# Binding a charged helical surface on taurine–pyruvate aminotransferase

How does an antibody hold a surface where small hydrophobic side chains lie among acids and bases? Covering nonpolar atoms is generally favorable, but stripping water from charges is costly, and a side chain that attracts one neighbor may repel the next. This largely helical site belongs to taurine–pyruvate aminotransferase from Pseudomonadota.

The target sequence, possibly a single domain: MAIANLKALRDENHVTNVRDNTGPYLQKTLREVFDNHPLIGEVQGTGLVAALQFAEDKSTRRRFANENELAWRCRTIGFEEGVIIRSTLGRMIMAPALIAGRSELDELVEKTKRAIDRTAKEAGLL

The starting antibody Fv: VH: QVQLVQSGAEVKKPGASVKVSCKASGYTFTDYYIHWVRQAPGQGLEWMGYIDPDDGSTKYNEKFKGKATMTSDTSASTAYMELSSLRSDDTAVYYCARLPKGHVGMDYWGQGTTVTVSS VL: DIVMTQSPSTLSASVGDRVTITCKASQSVLFLLAWYQQKPGKAPKLLISDARKLQSGVPSRFSGSGSGTEFTLTISSLQPDDFATYFCQQRRNRVFTFGQGTKLEIK

Predicted complex (target, then binder):
Amino acid sequence: MAIANLKALRDENHVTNVRDNTGPYLQKTLREVFDNHPLIGEVQGTGLVAALQFAEDKSTRRRFANENELAWRCRTIGFEEGVIIRSTLGRMIMAPALIAGRSELDELVEKTKRAIDRTAKEAGLL
Amino acid sequence: QVQLVQSGAEVKKPGASVKVSCKASGYTFTDYYIHWVRQAPGQGLEWMGYIDPDDGSTKYNEKFKGKATMTSDTSASTAYMELSSLRSDDTAVYYCARLPKGHVGMDYWGQGTTVTVSS
Amino acid sequence: DIVMTQSPSTLSASVGDRVTITCKASQSVLFLLAWYQQKPGKAPKLLISDARKLQSGVPSRFSGSGSGTEFTLTISSLQPDDFATYFCQQRRNRVFTFGQGTKLEIK
């Protein structure tokens, strides 16, 4: 009873911090970094759940025929860069822990960009 | 090979205007931003703004709004910057530079255009 | 607006020296920082992008480090060709700001 009550209060505080602080920060930061990136057609998500959609033509959002291969390769390069990002349907997906602060989110975004840029260079797209 | 070739030096009187050109070659002109950066004599670099030749959109440093007008002609692979109501403190070298989309640094620069404003 | 402050403003050094130039931002610019070299009468040349990514054709004696608010350009063994003025530049929020420059002079 008391333990479950304390856990619920703790989880509510983290949810409020994500809603009011770290979630908006991550979403803004991703757009600042990727909104003009030629291989990212869209930044998707809310709070601390975000996705970067690979696109072959940013203006039309046309997708790569091999988008799943690109995203899978980017996931692998992400491990080399020290970042855990998932791949599905040509997207790089991130869901950092609720306790992540702004500095951890900065590191996540930098390493994700390095992984994307390395993937693009390896594929001859940059 | 990538080149940005700017128009020649200009000498103007106060109150006049000047239009500097920046002709690009060796790459797909609409895939890169064109930035304008000025350098007054003995001074550092000062960002003025950029144009996206793909859609003609611009962003200006607040300091140069109403002073500078940036345009492009995609059929000529050429960017332009016009300075109006010239004053003596507009005397500077004006550079164009390209920024690859998604990148941080401007990788190729024009040779610079010296604009001198004197009475 | 984000202010970029370089130090030192002037640096005297000899060929073979290891030199460092610092760029400090008034607020975090993440890793969104570039370094340029400029020689008198010439356009700037990009050396480093994304704080630490060395540009093609730039000698490996140049390196960049830092993130957030403090960044360093290092030349590991100074060569005669390296006497120039160096600028940092940030691009966070799609507003571009240069540092005031560091002039590297021969001692």

All structures and outcomes here are computed predictions, not laboratory measurements. Numbering is sequential along each chain. H: and L: mark the antibody's heavy and light chains, and target residues have no prefix. Each variant is built from and compared with the template, the best design so far.

## 1. L:F31V

The L:F31V variant is predicted to perform worse than the template. In CDR-L1, L:F31 rests against V33, V109, E110 and K113. The variant cannot be placed reliably, but valine is probably too short to span that patch.

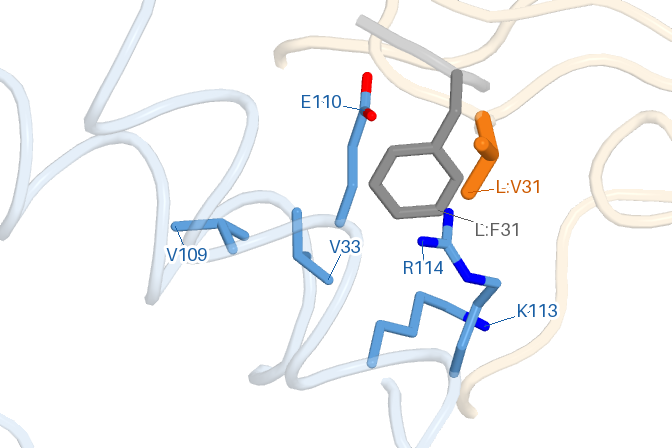
L:F31V near V33, V109, E110 and K113, with the old side chain gray, the new one orange and target residues blue. Only one of the repeated predictions is pictured each time, with dashes for its possible hydrogen bonds; the discussion ignores those that don't recur across predictions.

## 2. H:Y33S and L:R94Y

Grafting H:Y33S and L:R94Y onto the template loosens its modelled grip. Beforehand, H:Y33 in CDR-H1 lies against N36, and L:R94 in CDR-L3 forms a salt bridge with D35. The new pose is uncertain, and losing either the ring or the charge could be responsible.

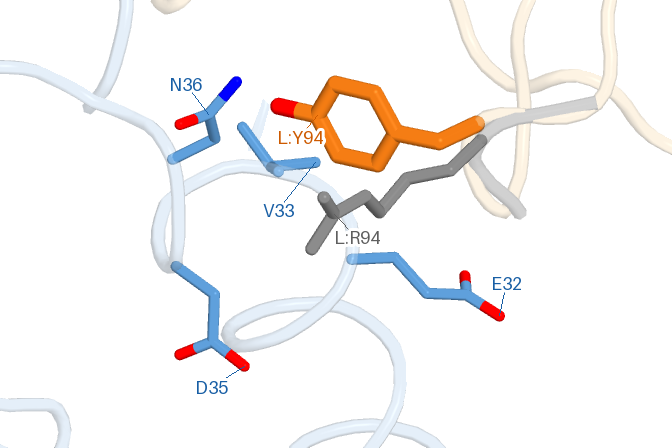
L:R94Y with E32, V33, D35 and N36.

## 3. L:R92N and L:R94H

With L:R92N and L:R94H, predicted affinity drops sharply. These CDR-L3 arginines pair with E32 and D35, respectively. No dependable pose emerges, but removing two positive charges opposite an acidic stretch plausibly hurts. Their separate costs are unknown.

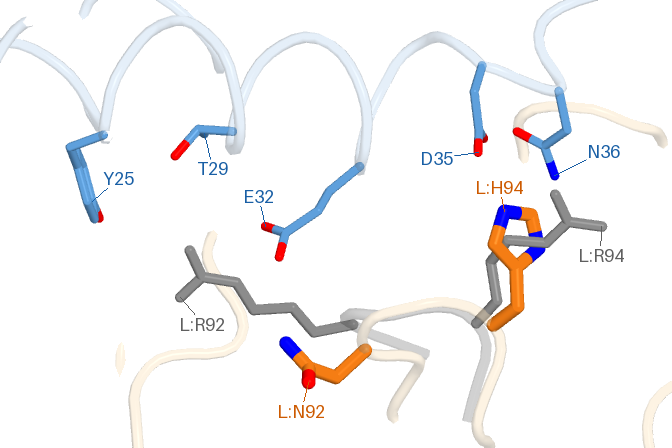
L:R92N and L:R94H laid onto the template's pose, near T29, E32, D35 and N36.

## 4. L:F31Q and L:D50E

After L:F31Q and L:D50E, computed binding moves far downward. Glutamine replaces the packed ring with a polar amide, while glutamate lengthens the CDR-L2 acid that pairs with K113 near the like-charged D117. Either could spoil the fit, and the new contacts remain unresolved.

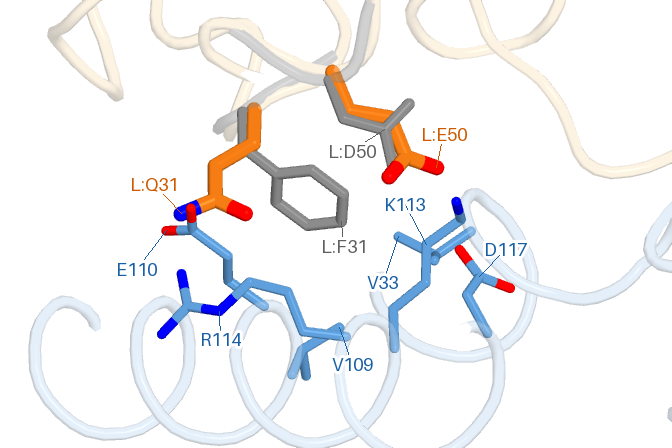
L:F31Q and L:D50E laid onto the template's pose, near V33, V109, K113 and D117.

## 5. L:N93S

The L:N93S variant performs better in the prediction and becomes the template. This CDR-L3 asparagine only grazes K28 and E32, and serine makes no lasting contact, so the contacts do not explain the gain.

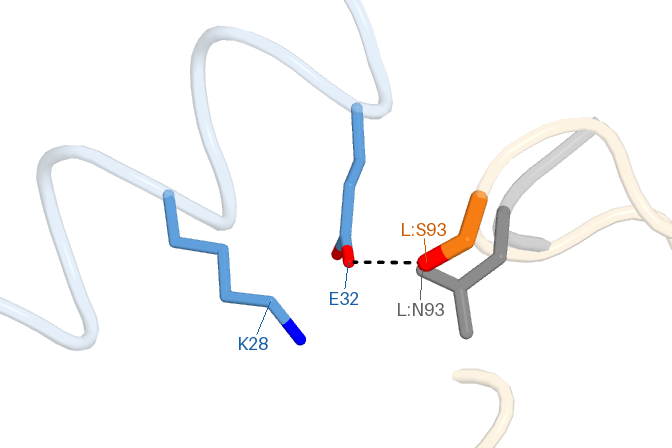
L:N93S with K28 and E32.

## 6. L:R91G

Adding L:R91G improves the modelled grip, and the mutation is carried forward. The CDR-L3 arginine's hydrogen bond to the E32 backbone disappears, and glycine supplies no replacement. Packing of H:Y33 on N36 and L:L32 on V33 also goes, while L:R92 nears the like-charged K28. These changes do not account for an improvement; perhaps glycine relieves crowding or loop strain.

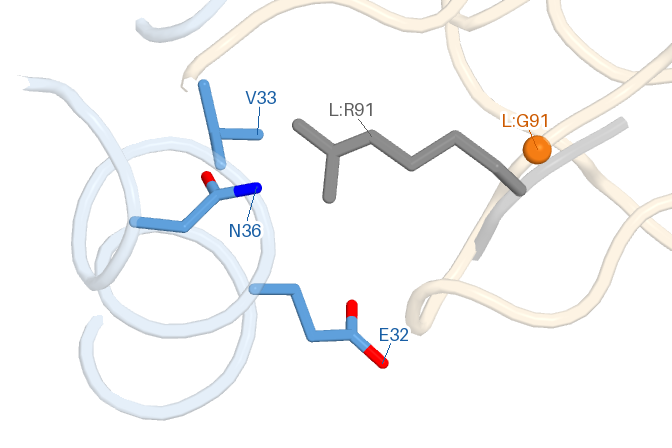
L:R91G with E32, V33 and N36.

## 7. H:H103Y

The H:H103Y variant's predicted affinity is maintained, so the template stays. In CDR-H3, histidine skims K113 and D117, whereas tyrosine hydrogen-bonds to D117. H:Y33 also gains a bond to N36. Such bonds may merely repay the cost of displacing water.

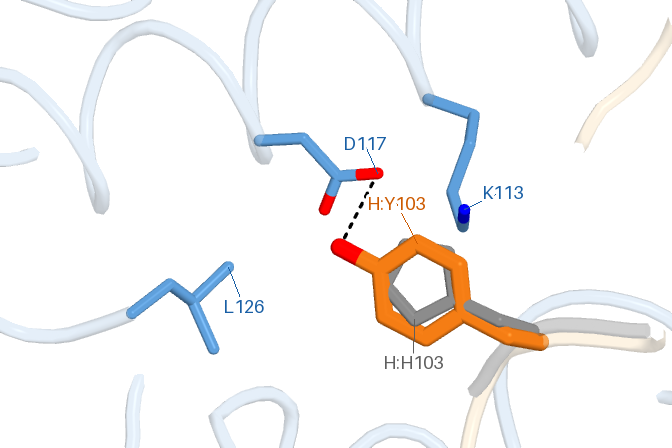
H:H103Y with K113, D117 and L126.

## 8. H:Y33R and L:R94G

With H:Y33R and L:R94G, computed binding moves downward. Both original residues now only brush N36. The new heavy-chain arginine hydrogen-bonds to it, while the glycine has no stable contact. Either an unpaired charge or a floppier CDR-L3 could outweigh that bond.

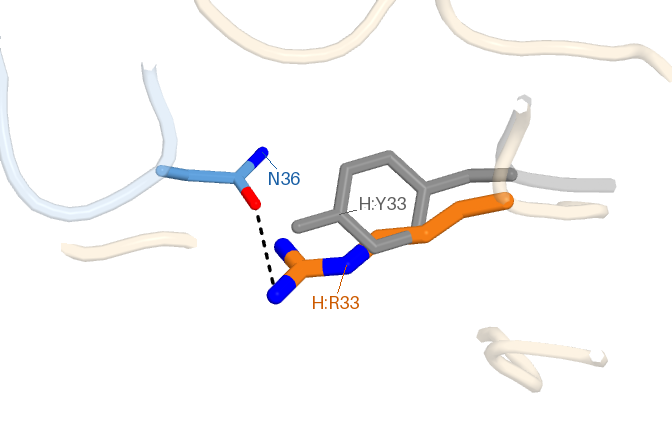
H:Y33R with N36.

## 9. H:S57G and H:H103Y

The variant combining H:S57G and H:H103Y is predicted to perform on par with the template and is not kept. Neither serine nor glycine at H:57, in CDR-H2, engages the target. H:Y103 bonds to and presses against D117, and H:Y33 bonds to N36, again without evident benefit.

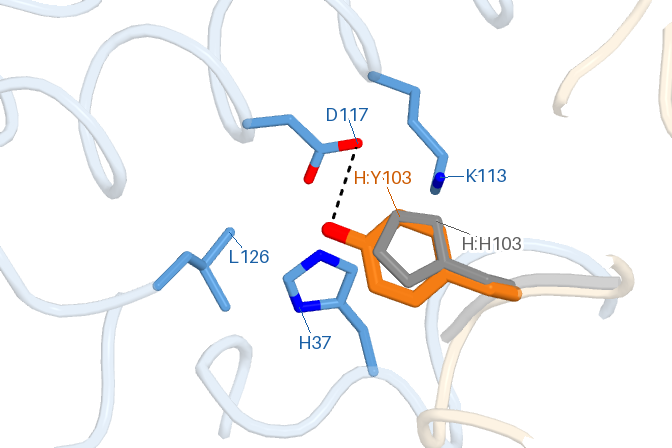
H:H103Y with H37, K113, D117 and L126.

## 10. L:R92L

Introducing L:R92L leaves the modelled grip about the same, and arginine stays. Leucine trades the E32 salt bridge for packing on that residue and removes a repulsion with K28. H:Y33 engages N36 and the L:S93 backbone bonds to E32, while L:L30 leaves D106. Gains and losses may cancel, so the salt bridge appears replaceable.

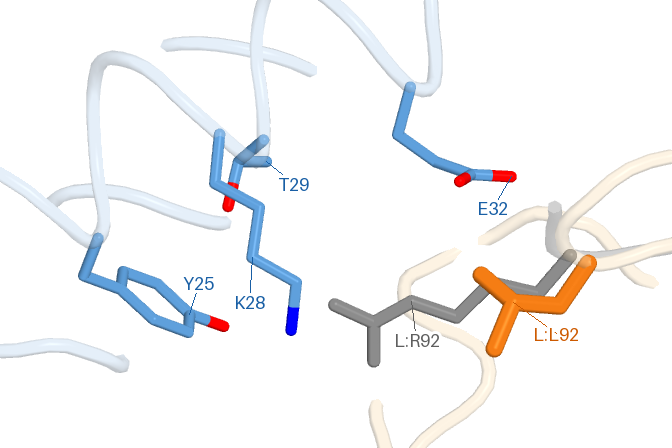
L:R92L with Y25, K28, T29 and E32.

## 11. L:K53V and L:S93K

With L:K53V and L:S93K, predicted affinity increases, and both enter the template. In CDR-L2, valine packs against R114, where lysine had no stable contact. At L:93, serine's hydrogen bond to E32, present in the outgoing template, gives way to lysine packing on E32 near the like-charged K28.

Elsewhere, H:Y33 engages N36, H:H103 bonds to D117, L:L30 leaves T29, and L:R92 escapes K28. Valine plausibly suits the hydrocarbon stem of R114 better than another cation does, but this pair cannot assign the credit.

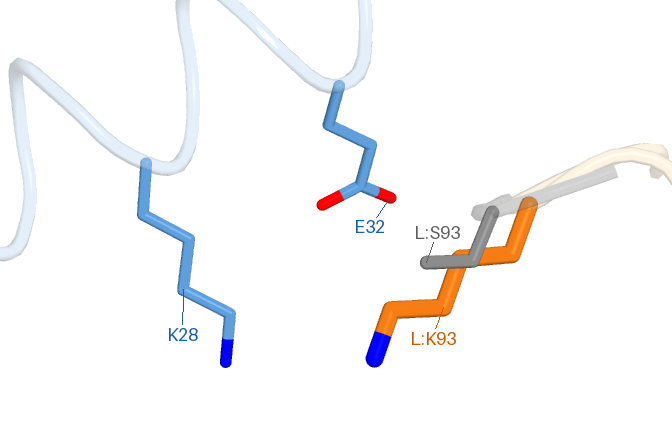
L:S93K with K28 and E32.

## 12. L:K93G

After L:K93G, computed binding moves neither up nor down, and lysine is retained. Glycine gives up most contact with E32 but avoids the repulsion with K28, and H:Y33 loses its packing on N36. The lysine seems dispensable, which points indirectly to L:V53 as the source of the previous gain.

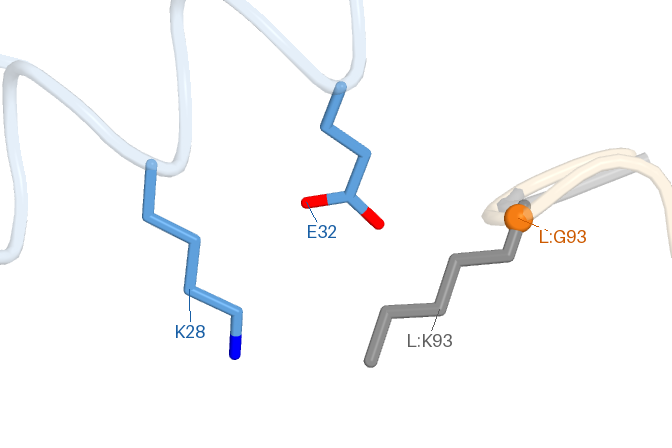
L:K93G with K28 and E32.

## 13. H:G102F and L:F31W

The variant carrying H:G102F and L:F31W is predicted to perform far worse. In CDR-H3, the H:G102 backbone bonds to N36 and K113. Phenylalanine reaches H37, P38 and L126 but forfeits the N36 bond. At L:31, tryptophan loses K113, and H:Y33 and H:H103 also release their partners. Added bulk at either position may disturb the fit.

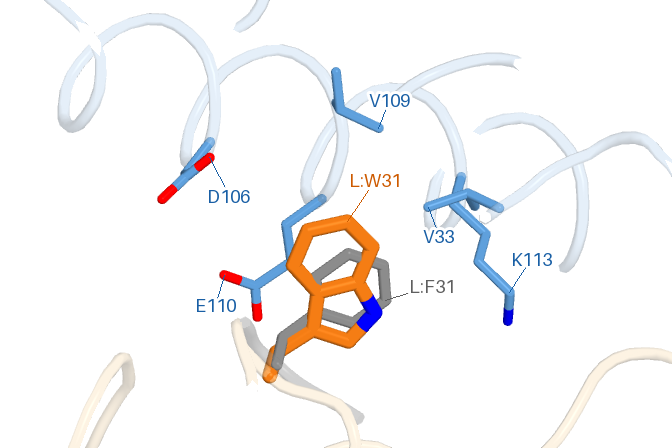
L:F31W with V33, D106, V109, E110 and K113.

## 14. L:F31N and L:R94N

Grafting on L:F31N and L:R94N greatly loosens the modelled grip. L:N31 retains only E110 from the ring's patch, while L:N94 replaces packing on N36 with a hydrogen bond. L:R52 switches from E110 to E81, L:S28 bonds to D106, and heavy-chain contacts with N36 and D117 thin out. Uncovering the target's valines is a likely cost, though not an isolated one.

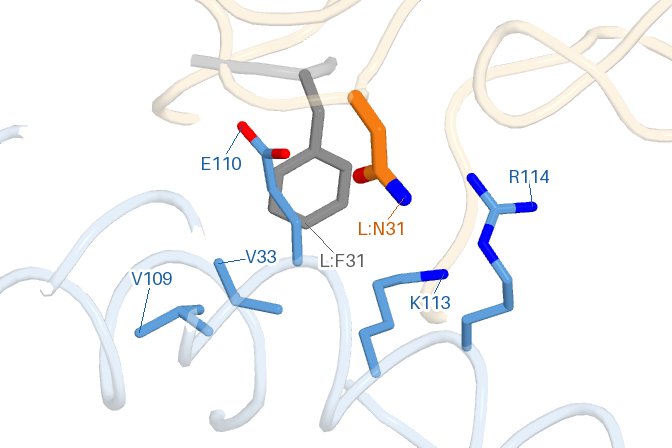
L:F31N with V33, V109, E110 and K113.

## 15. H:Y33L

The H:Y33L variant's expected affinity holds steady, leaving the template unchanged. Leucine loses tyrosine's hydrogen bond and packing with N36, and the H:G102 bond to K113 also goes. These contacts apparently contribute little on balance.

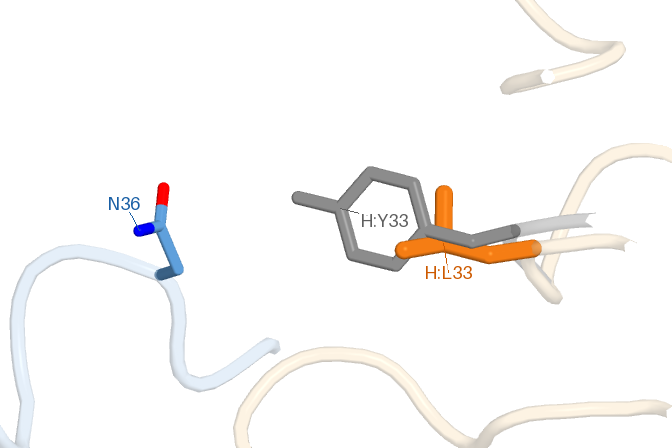
H:Y33L with N36.

## 16. H:K101S and L:V53Q

Following H:K101S and L:V53Q, computed binding falls. The CDR-H3 lysine scarcely reaches N36 and P38, whereas serine settles against P38. Glutamine, like valine, lies against R114. The contacts offer no clear explanation, although a polar amide may suit that spot less well.

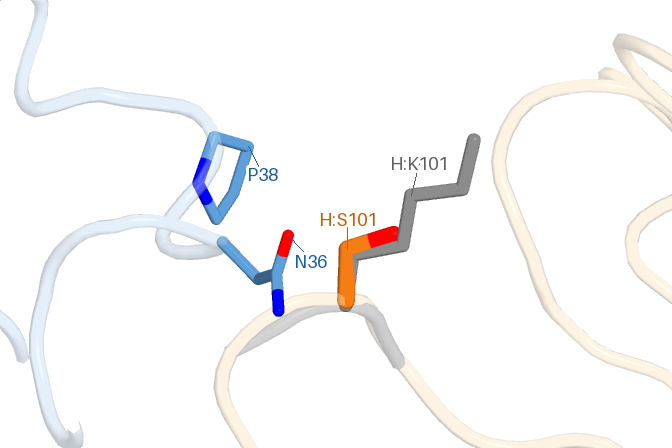
H:K101S with N36 and P38.

## 17. L:F31Y

The L:F31Y variant is predicted to perform far worse than the template. Tyrosine keeps V33, E110 and K113 but loses V109. Since it adds only a hydroxyl, the patch probably cannot accommodate the extra length or polarity.

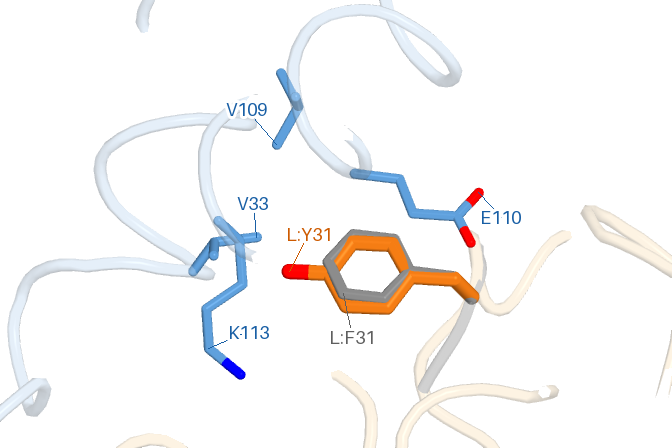
L:F31Y with V33, V109, E110 and K113.

## What this target wants from a binder

The best design is variant 11, which differs from the start by L:K53V, L:R91G and L:N93K. Its interface is modelled with confidence, and its predicted binding is far better than the starting design's.

Its sequence: VH: QVQLVQSGAEVKKPGASVKVSCKASGYTFTDYYIHWVRQAPGQGLEWMGYIDPDDGSTKYNEKFKGKATMTSDTSASTAYMELSSLRSDDTAVYYCARLPKGHVGMDYWGQGTTVTVSS VL: DIVMTQSPSTLSASVGDRVTITCKASQSVLFLLAWYQQKPGKAPKLLISDARVLQSGVPSRFSGSGSGTEFTLTISSLQPDDFATYFCQQGRKRVFTFGQGTKLEIK

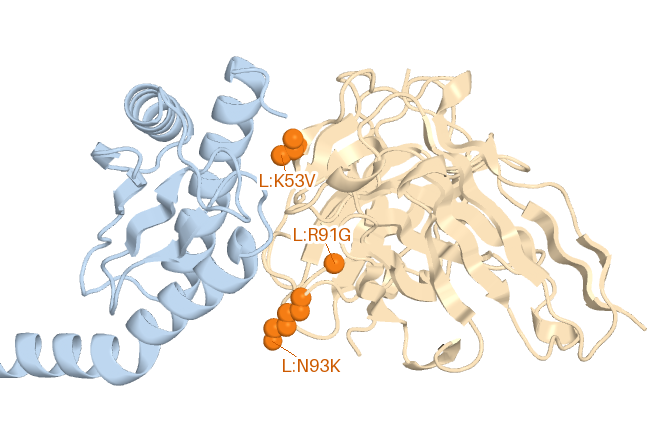
The final complex, with the target pale blue, the binder pale orange and side chains that differ from the start as orange spheres.

Above all, the predictions favor phenylalanine at L:31, covering V33, V109, E110 and K113. Every variant replacing it fares worse, although only valine and tyrosine are tested alone. Around it, the best design pairs L:D50 with K113 and L:R52 with E110, and bonds the H:G102 backbone to N36 and K113. None of those three is mutated singly.

The predictions also favor glycine over arginine at L:91 and, less directly, a compact nonpolar side chain at L:53 against R114. Keeping L:R94 is prudent, since every pair that changes it loses ground. There is more freedom at L:92 (arginine or leucine), L:93 (lysine or glycine), H:33 (tyrosine or leucine) and H:103 (histidine or tyrosine).

They argue against changing the size or polarity of L:F31, possibly against bulk at H:102, and against assuming that an added hydrogen bond improves a design.